Interviewer: The target is an acyl-CoA thioesterase from Spirochaetales: MDNYNLVRPEHLNHHGTLFGGQLLSWVDECAWMAATRDFPKYSFVTRAMDKIEFKHAVQNGSILKFHSKKFRVGSSSVTYLVEVYEDNRSLNKEILAFSTTVTFVSVDVDGSKIAIEF

The starting design is a 72-residue minibinder: GPDEDADMDRFFTAIIFRFLRFLLAAGRSEETIRRLFRKYGRDLNKGFKFNFPFDDAFFERVLRRARESLAS

The two are predicted to dock like this:
Amino acid sequence: MDNYNLVRPEHLNHHGTLFGGQLLSWVDECAWMAATRDFPKYSFVTRAMDKIEFKHAVQNGSILKFHSKKFRVGSSSVTYLVEVYEDNRSLNKEILAFSTTVTFVSVDVDGSKIAIEF
Amino acid sequence: GPDEDADMDRFFTAIIFRFLRFLLAAGRSEETIRRLFRKYGRDLNKGFKFNFPFDDAFFERVLRRARESLAS
Repeated sequence: MDNYNLVRPEHLNHHGTLFGGQLLSWVDECAWMAATRDFPKYSFVTRAMDKIEFKHAVQNGSILKFHSKKFRVGSSSVTYLVEVYEDNRSLNKEILAFSTTVTFVSVDVDGSKIAIEF
Repeated sequence: GPDEDADMDRFFTAIIFRFLRFLLAAGRSEETIRRLFRKYGRDLNKGFKFNFPFDDAFFERVLRRARESLAS
């Protein structure tokens, strides 16, 4: 599943590069949408992110592509790989800027874990 | 640093907002939502190996946003 965001001035830290936390929130949202579409009968909350790799800083005005794919399915959890590409117009190619795995837990209305049945 | 603290606030706000909005839409009371928020905040700090202050001020700010998002 692919999603896109534009880096704007409000997303920048004092160094003029994308806030890491803003990037992480977009990654979480993109992975959550992929999980919700793949498992529409379940409600997911974020548990963890692992294998976080910042490849390079992201600048103002960058177009980011978020590529999310199912990585692992547990008994009450799902893990998605998210790769973030920066569109480099000068080089006419996409450059990997960030990658992580995002793990969600399926929950009921009491916040208790629910087994995922496929 | 201060940029990193503000940075993680944005991230945890987004995660907590989704959770609180889910519980509000399910008709849970504020008392129940607050109890579940405290548990989830501890789980998040454990899972992300971070020491974010999931306090009452944070909860009330994000709960207000979640309530507003459900208003028609």

Where do they meet?

Designer: The binder's first helix runs from the target's Phe19 loop, past its Leu24, Asp28 and Trp32, to its Val109 loop. The second helix lies along the target strand from Val45 to Met49. These structures, and every outcome here, come from computer prediction rather than measurement.

Interviewer: Each variant mutates the best binder so far, the reference. What does Arg18Phe + Arg28Phe do?

Designer: Predicted affinity is far lower, and no reliable pose emerges. In the reference, Arg18 forms a salt bridge with the target's Asp28 and rests against its Trp32, while Arg28 pairs with the target's Asp110. Phenylalanine cannot form salt bridges, a likely cause, though the two losses cannot be separated.

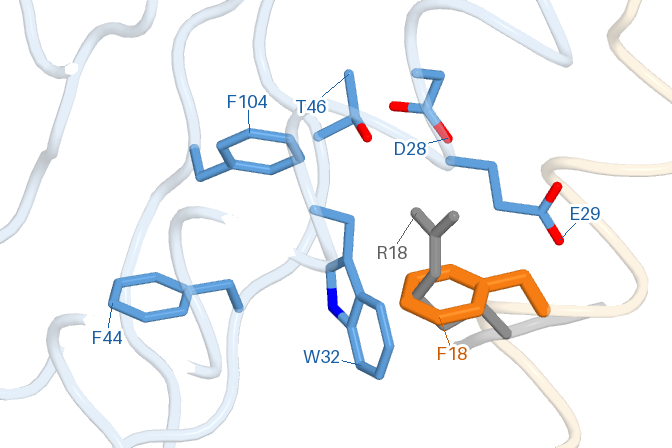
Arg18Phe overlaid on the reference pose near target Asp28 and Trp32, with the old side chain gray, the new one orange and target residues blue. Dashes in these pictures mark polar contacts in a single prediction; the text goes by what most predictions agree on, which may be fewer bonds.

Interviewer: And Arg10Phe + Asp43Ser?

Designer: The modelled interaction gets stronger, so this becomes the reference. Arg10 reaches only the target's Phe19, whereas Phe10 also covers its Gly21, Gln22 and Ser25, a surface that seems to suit a flat ring. On the second helix, Asp43 has no steady partner and Ser43 just brushes the target's Arg47. Either mutation could contribute.

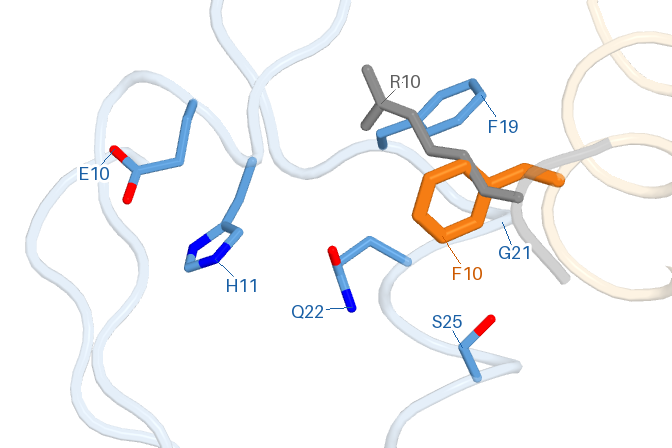
Arg10Phe beside target Phe19, Gly21, Gln22 and Ser25.

Interviewer: How about Asp7Gly + Gly47Gln?

Designer: It is a poorer predicted binder. Asp7 hydrogen-bonds to the backbone of the target's Gly20 and Gly21; glycine gives that up and may loosen the first helix. Gln47 settles against the target's Ala48, but the binder's Tyr40 and Phe48 lose their packing with target Thr46.

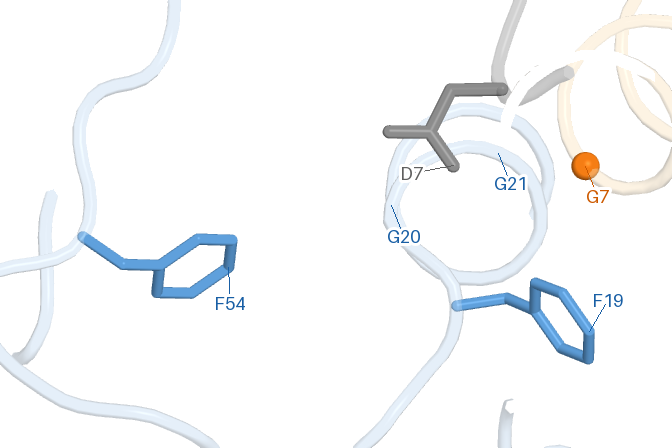
Asp7Gly near target Phe19, Gly20 and Gly21.

Interviewer: What about Asp7Ala + Lys46Glu?

Designer: Predicted affinity is about the same, and the reference stays. Ala7 also lacks those hydrogen bonds, yet still sits against the target's Phe19 and Gly20. Lys46 has no regular partner, Glu46 only grazes the target's Arg47, and the binder's Ser43 gains a backbone hydrogen bond to that arginine. Asp7's bonds look dispensable, unless the gains mask their loss.

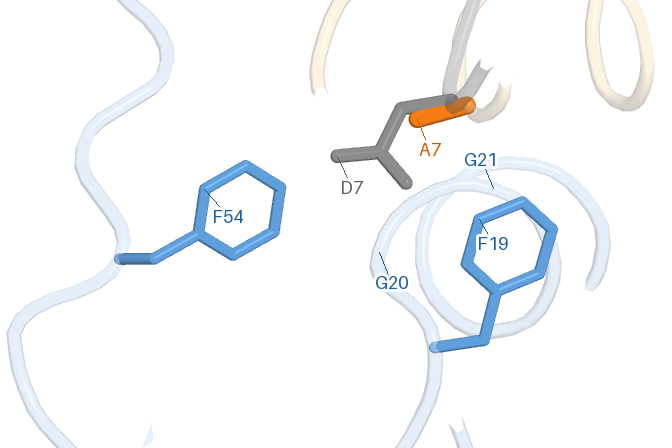
Asp7Ala alongside target Phe19, Gly20 and Gly21.

Interviewer: What happens with Phe19Leu + Leu36Phe?

Designer: This variant is predicted to bind more weakly. The binder's Phe19 lies against the target's Val45, which the shorter leucine scarcely reaches. Phe36 spreads over the target's Val107, Asp110 and Gly111, where Leu36 only skims Asp110. Extra contact on that loop may not make up for looser packing on the strand.

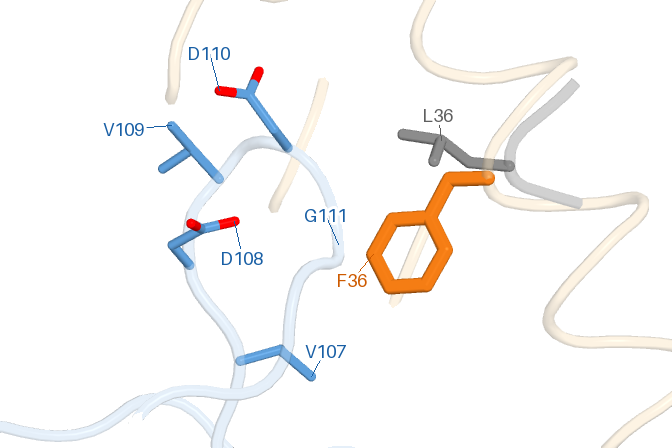
Leu36Phe by the target segment from Val107 to Gly111.

Interviewer: And Leu44Lys + Phe48Tyr?

Designer: The modelled interaction gets much weaker, with no dependable pose. The binder's Phe48 normally nestles against target residues Thr46 through Met49 and Ile52, while Leu44 lightly touches the target's Thr46 and Arg47. A hydroxyl may fit that snug spot badly, or the lysine may be repelled by Arg47.

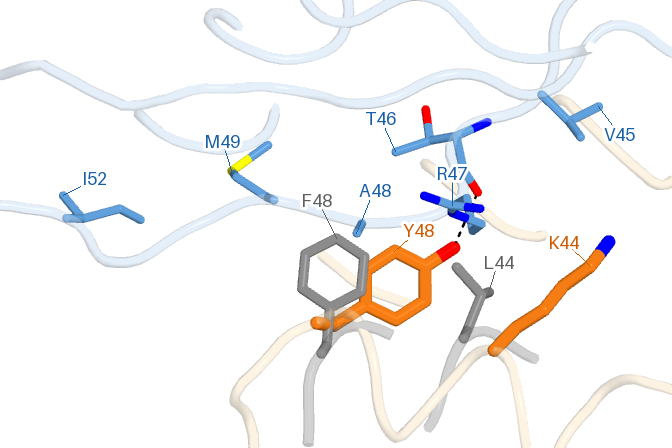
Phe48Tyr and Leu44Lys near target Thr46, Arg47, Ala48 and Met49.

Interviewer: What does Leu44Asn + Phe48Val give?

Designer: Another far poorer predicted binder, again without a trustworthy pose. Valine probably cannot span the target surface that Phe48 covers, and asparagine makes position 44 polar. Both variants replace Leu44 and Phe48 together, so I cannot say which matters more.

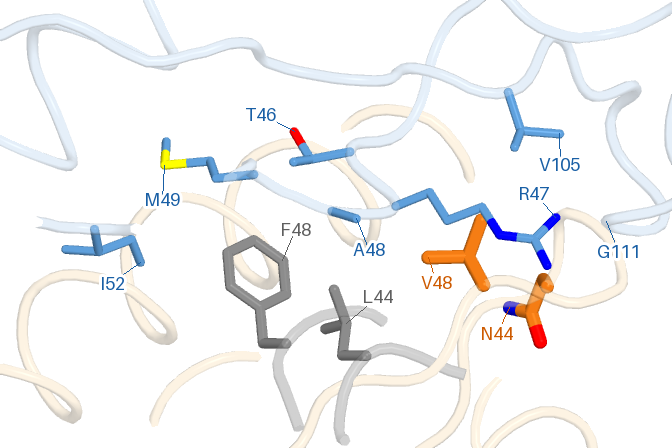
Phe48Val and Leu44Asn overlaid on the reference pose near target Thr46, Arg47 and Met49.

Interviewer: How does Ala6Trp + Phe10Tyr fare?

Designer: It is expected to hurt. Ala6 and Phe10 both touch the target's Phe19, and neither replacement does. Trp6 lies against the target's Gly20 and Leu24 instead, and Tyr10 adds a hydrogen bond to its Gln22. The binder's Asp7 also loses its bonds to the target backbone, suggesting that the extra bulk displaces this end of the helix.

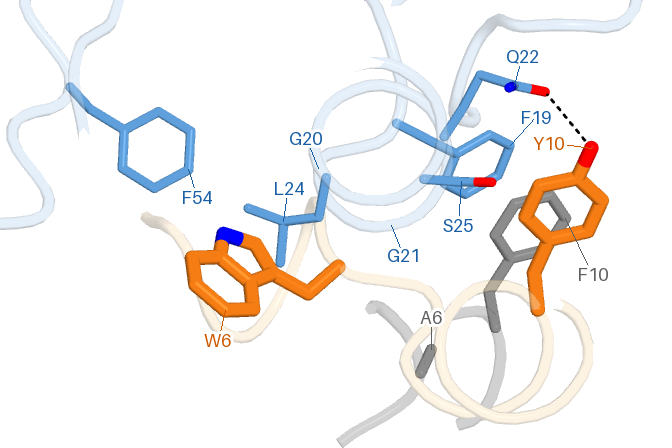
Phe10Tyr and Ala6Trp around target Phe19, Gly20, Gln22 and Leu24.

Interviewer: What about Met8Val + Phe11Asn?

Designer: Predicted affinity is much lower, and the pose becomes uncertain. The binder's Phe11 covers the target's Leu24, Ser25, Asp28 and Met49, while Met8 only brushes that leucine. A small polar asparagine probably leaves the greasy Leu24 and Met49 poorly covered, though valine, a weak helix former, may share the blame.

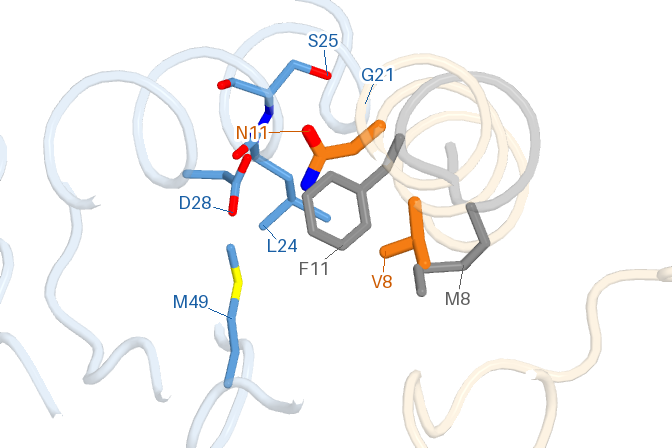
Phe11Asn and Met8Val overlaid on the reference pose near target Leu24 and Met49.

Interviewer: And Arg18Lys + Leu23Gln?

Designer: The modelled interaction gets weaker. Lys18 keeps the salt bridge to the target's Asp28 but loses arginine's packing on target Trp32 and hydrogen bond to target Thr46. Gln23, like Leu23, hardly meets the target's Val109. I infer that arginine's flat, bond-rich tip offers more than charge, although the glutamine could also cost something.

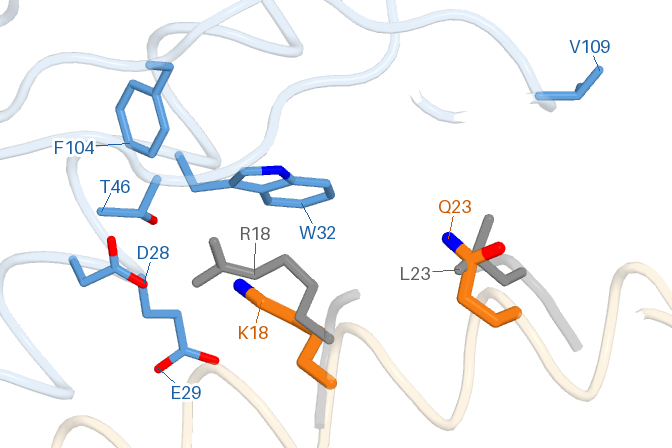
Arg18Lys and Leu23Gln with target Asp28, Trp32, Thr46 and Val109.

Interviewer: What comes of Asp3Glu + Leu20Phe?

Designer: It is a better predicted binder, and both mutations are carried forward. The contacts do not explain why. Either acid at position 3 only grazes the target's His14 and His15, and neither residue at position 20 steadily touches the target. The binder's Asp7 even loses its hydrogen bond to target Gly20.

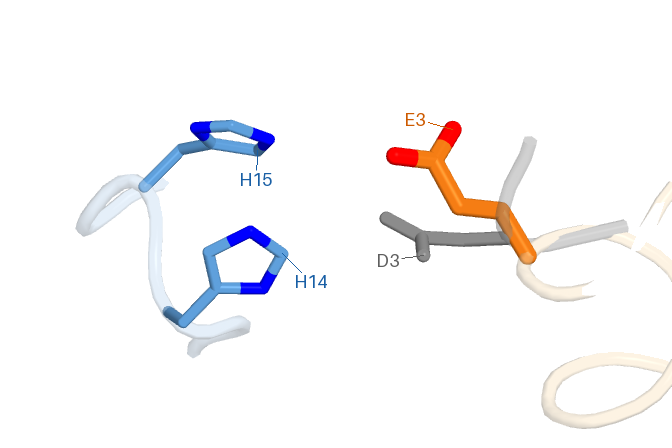
Asp3Glu next to target His14 and His15.

Interviewer: How about Leu23Asn + Ala26Glu?

Designer: That pair is expected to hurt. In this reference, Leu23 and Ala26 both rest against the target's Val109, and both polar replacements lose it. The binder's Phe22 also parts from target Ser43 and Asp108. The valine seems to favor nonpolar neighbours.

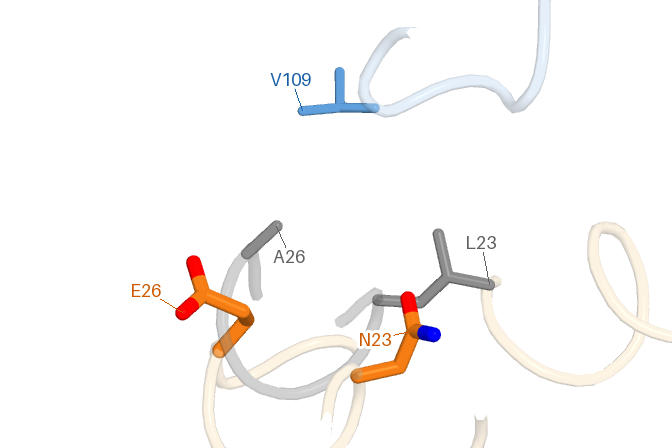
Leu23Asn and Ala26Glu near target Val109.

Interviewer: And Phe22Ile + Leu44Phe?

Designer: The variant is predicted to bind far more weakly. Phe22 spans the target's Ser43, Asp108 and Val109, but Ile22 keeps only the serine. Phe44 lies against the target's Val45 instead of skimming its Thr46 and Arg47, and the binder's Tyr40 loses its packing with that threonine. Both a loosened loop and a crowded strand are plausible.

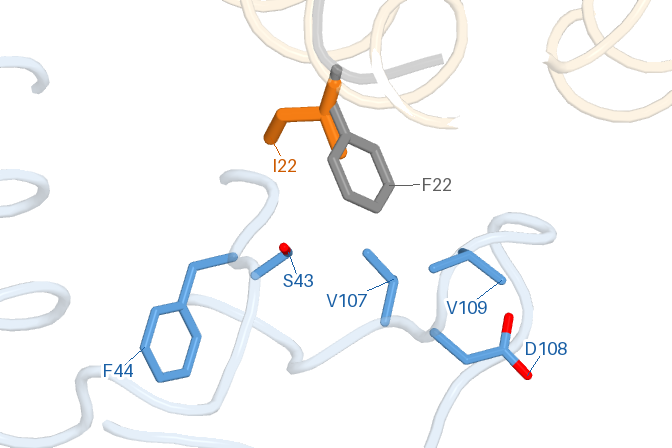
Phe22Ile beside target Ser43, Asp108 and Val109.

Interviewer: What does Phe11Leu + Arg18Trp do?

Designer: Predicted affinity is far lower, with no convincing pose. Leucine puts a smaller hydrophobic group against the target's Leu24 and Met49. Tryptophan is bulky and cannot replace Arg18's salt bridge to the target's Asp28. The earlier variants make me suspect position 18, but this pair cannot establish that.

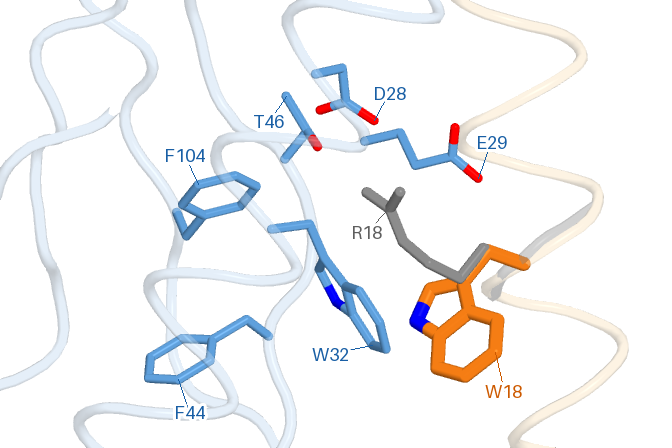
Arg18Trp overlaid on the reference pose near target Asp28, Trp32 and Thr46.

Interviewer: What about Leu23Val + Leu36Ile?

Designer: The modelled interaction is essentially unchanged, so the reference stands. Val23 still meets the target's Val109, and Ile36 still meets its Asp110. These positions appear to tolerate a change of aliphatic shape.

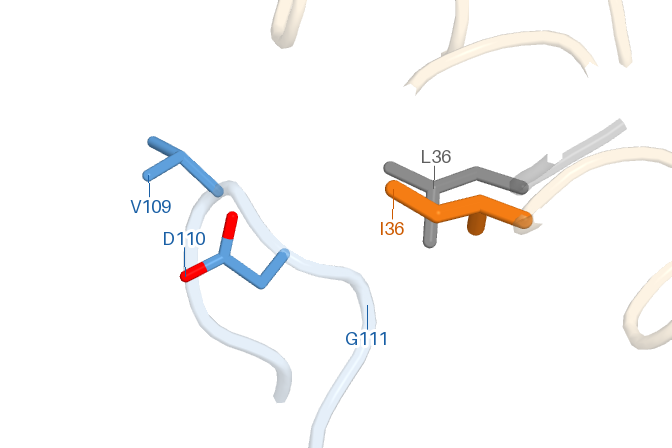
Leu36Ile near target Val109, Asp110 and Gly111.

Interviewer: And Asp7Gln + Arg18Leu?

Designer: It is a much poorer predicted binder, lacking a reliable pose. Glutamine puts a longer side chain where Asp7 fits against the target's Phe19, Gly20 and Gly21, and leucine removes the charge facing the target's Asp28. Every variant with an uncharged residue at position 18 loses its pose, though each carries another mutation too.

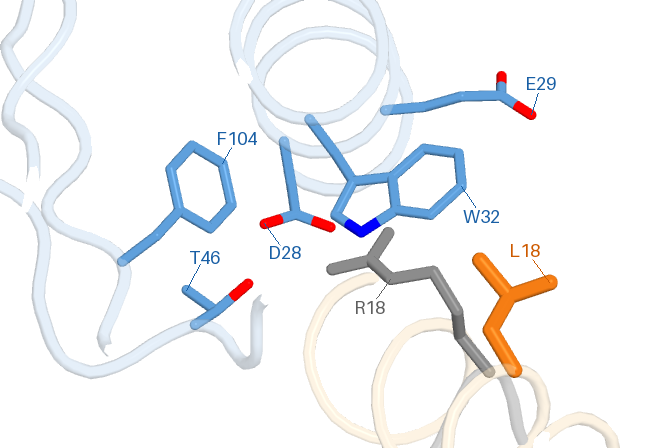
Arg18Leu overlaid on the reference pose beside target Asp28, Trp32 and Thr46.

Interviewer: How does Asp7Glu + Phe11Trp fare?

Designer: Predicted affinity is lower. Both larger side chains keep their target neighbours, with position 7's hydrogen bond moving from the target's Gly21 to its Gly20. However, the binder's Tyr40 and Phe48 lose their packing with target Thr46. Added bulk on the first helix may nudge the second out of place.

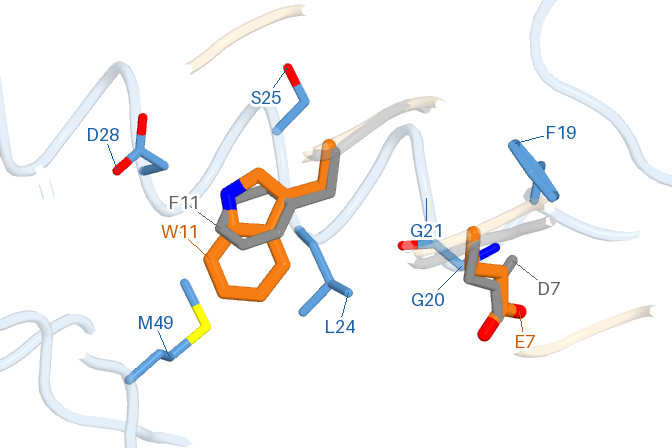
Phe11Trp and Asp7Glu near target Gly20, Gly21, Leu24 and Met49.

Interviewer: And Asp7Ala + Phe11Leu?

Designer: It is predicted to bind more tightly and becomes the reference. Ala7 keeps only the target's Phe19, and Leu11 keeps its Leu24 and Met49 while leaving the polar Ser25 and Asp28. The binder's Ile15 now meets target Asp28, and the binder's Ser43 gains a backbone hydrogen bond to target Arg47, although Leu23 leaves the target's Val109. Smaller side chains may let the helices seat better. Neither mutation is isolated, but leucine's success here further implicates Trp18 in the earlier loss.

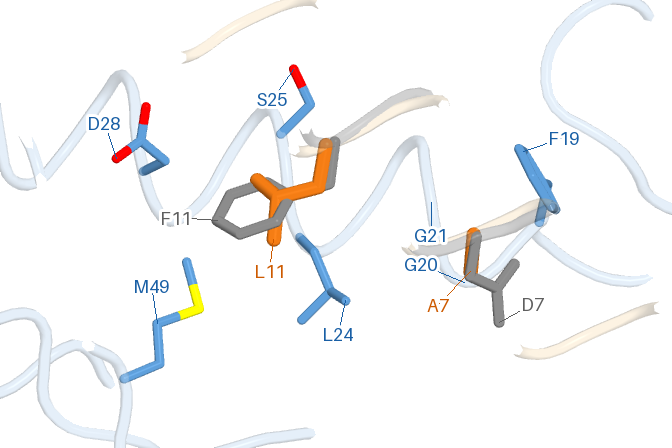
Phe11Leu and Asp7Ala near target Phe19, Leu24 and Met49.

Interviewer: Which design comes out best overall?

Designer: That one, carrying Asp3Glu + Asp7Ala + Arg10Phe + Phe11Leu + Leu20Phe + Asp43Ser. It is a far better predicted binder than the start, with a confidently modelled interface.

Its sequence is: GPEEDAAMDFLFTAIIFRFFRFLLAAGRSEETIRRLFRKYGRSLNKGFKFNFPFDDAFFERVLRRARESLAS

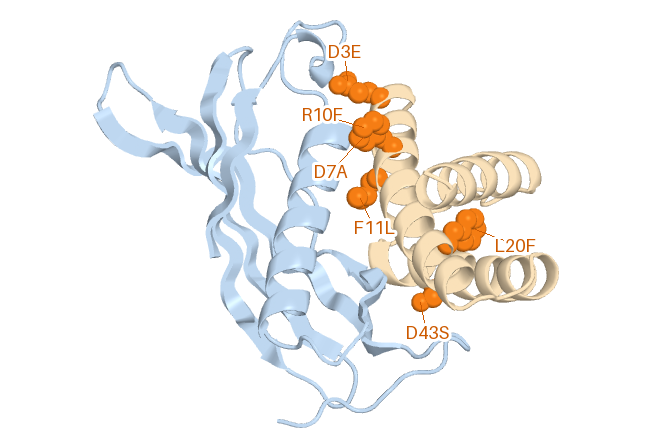
The final complex, target in pale blue and binder in pale orange, with side chains that differ from the start as orange spheres.

Interviewer: So what does this target want from a binder?

Designer: The predictions favor arginine at binder position 18, facing the target's Asp28 and Trp32, with hydrophobic packing on either side. On one side, that means phenylalanine at 10 and small residues at 6 and 7 around the target's Phe19, plus leucine at 11 against its Leu24 and Met49. On the other, it means phenylalanine at 22 and nonpolar residues at 23 and 26 by the target's Val109, with Arg28 pairing with its Asp110. Along the target strand, the best design retains the binder's aromatic Phe19, Tyr40 and Phe48, together with Leu44.

The predictions argue against replacing Arg18, even with lysine, against shrinking the rings at 19, 22 or 48, against polar residues at 11, 23, 26 or 44, and against extra bulk at 6, 7 or 11. Since all mutations come in pairs, these single-position preferences remain inferences.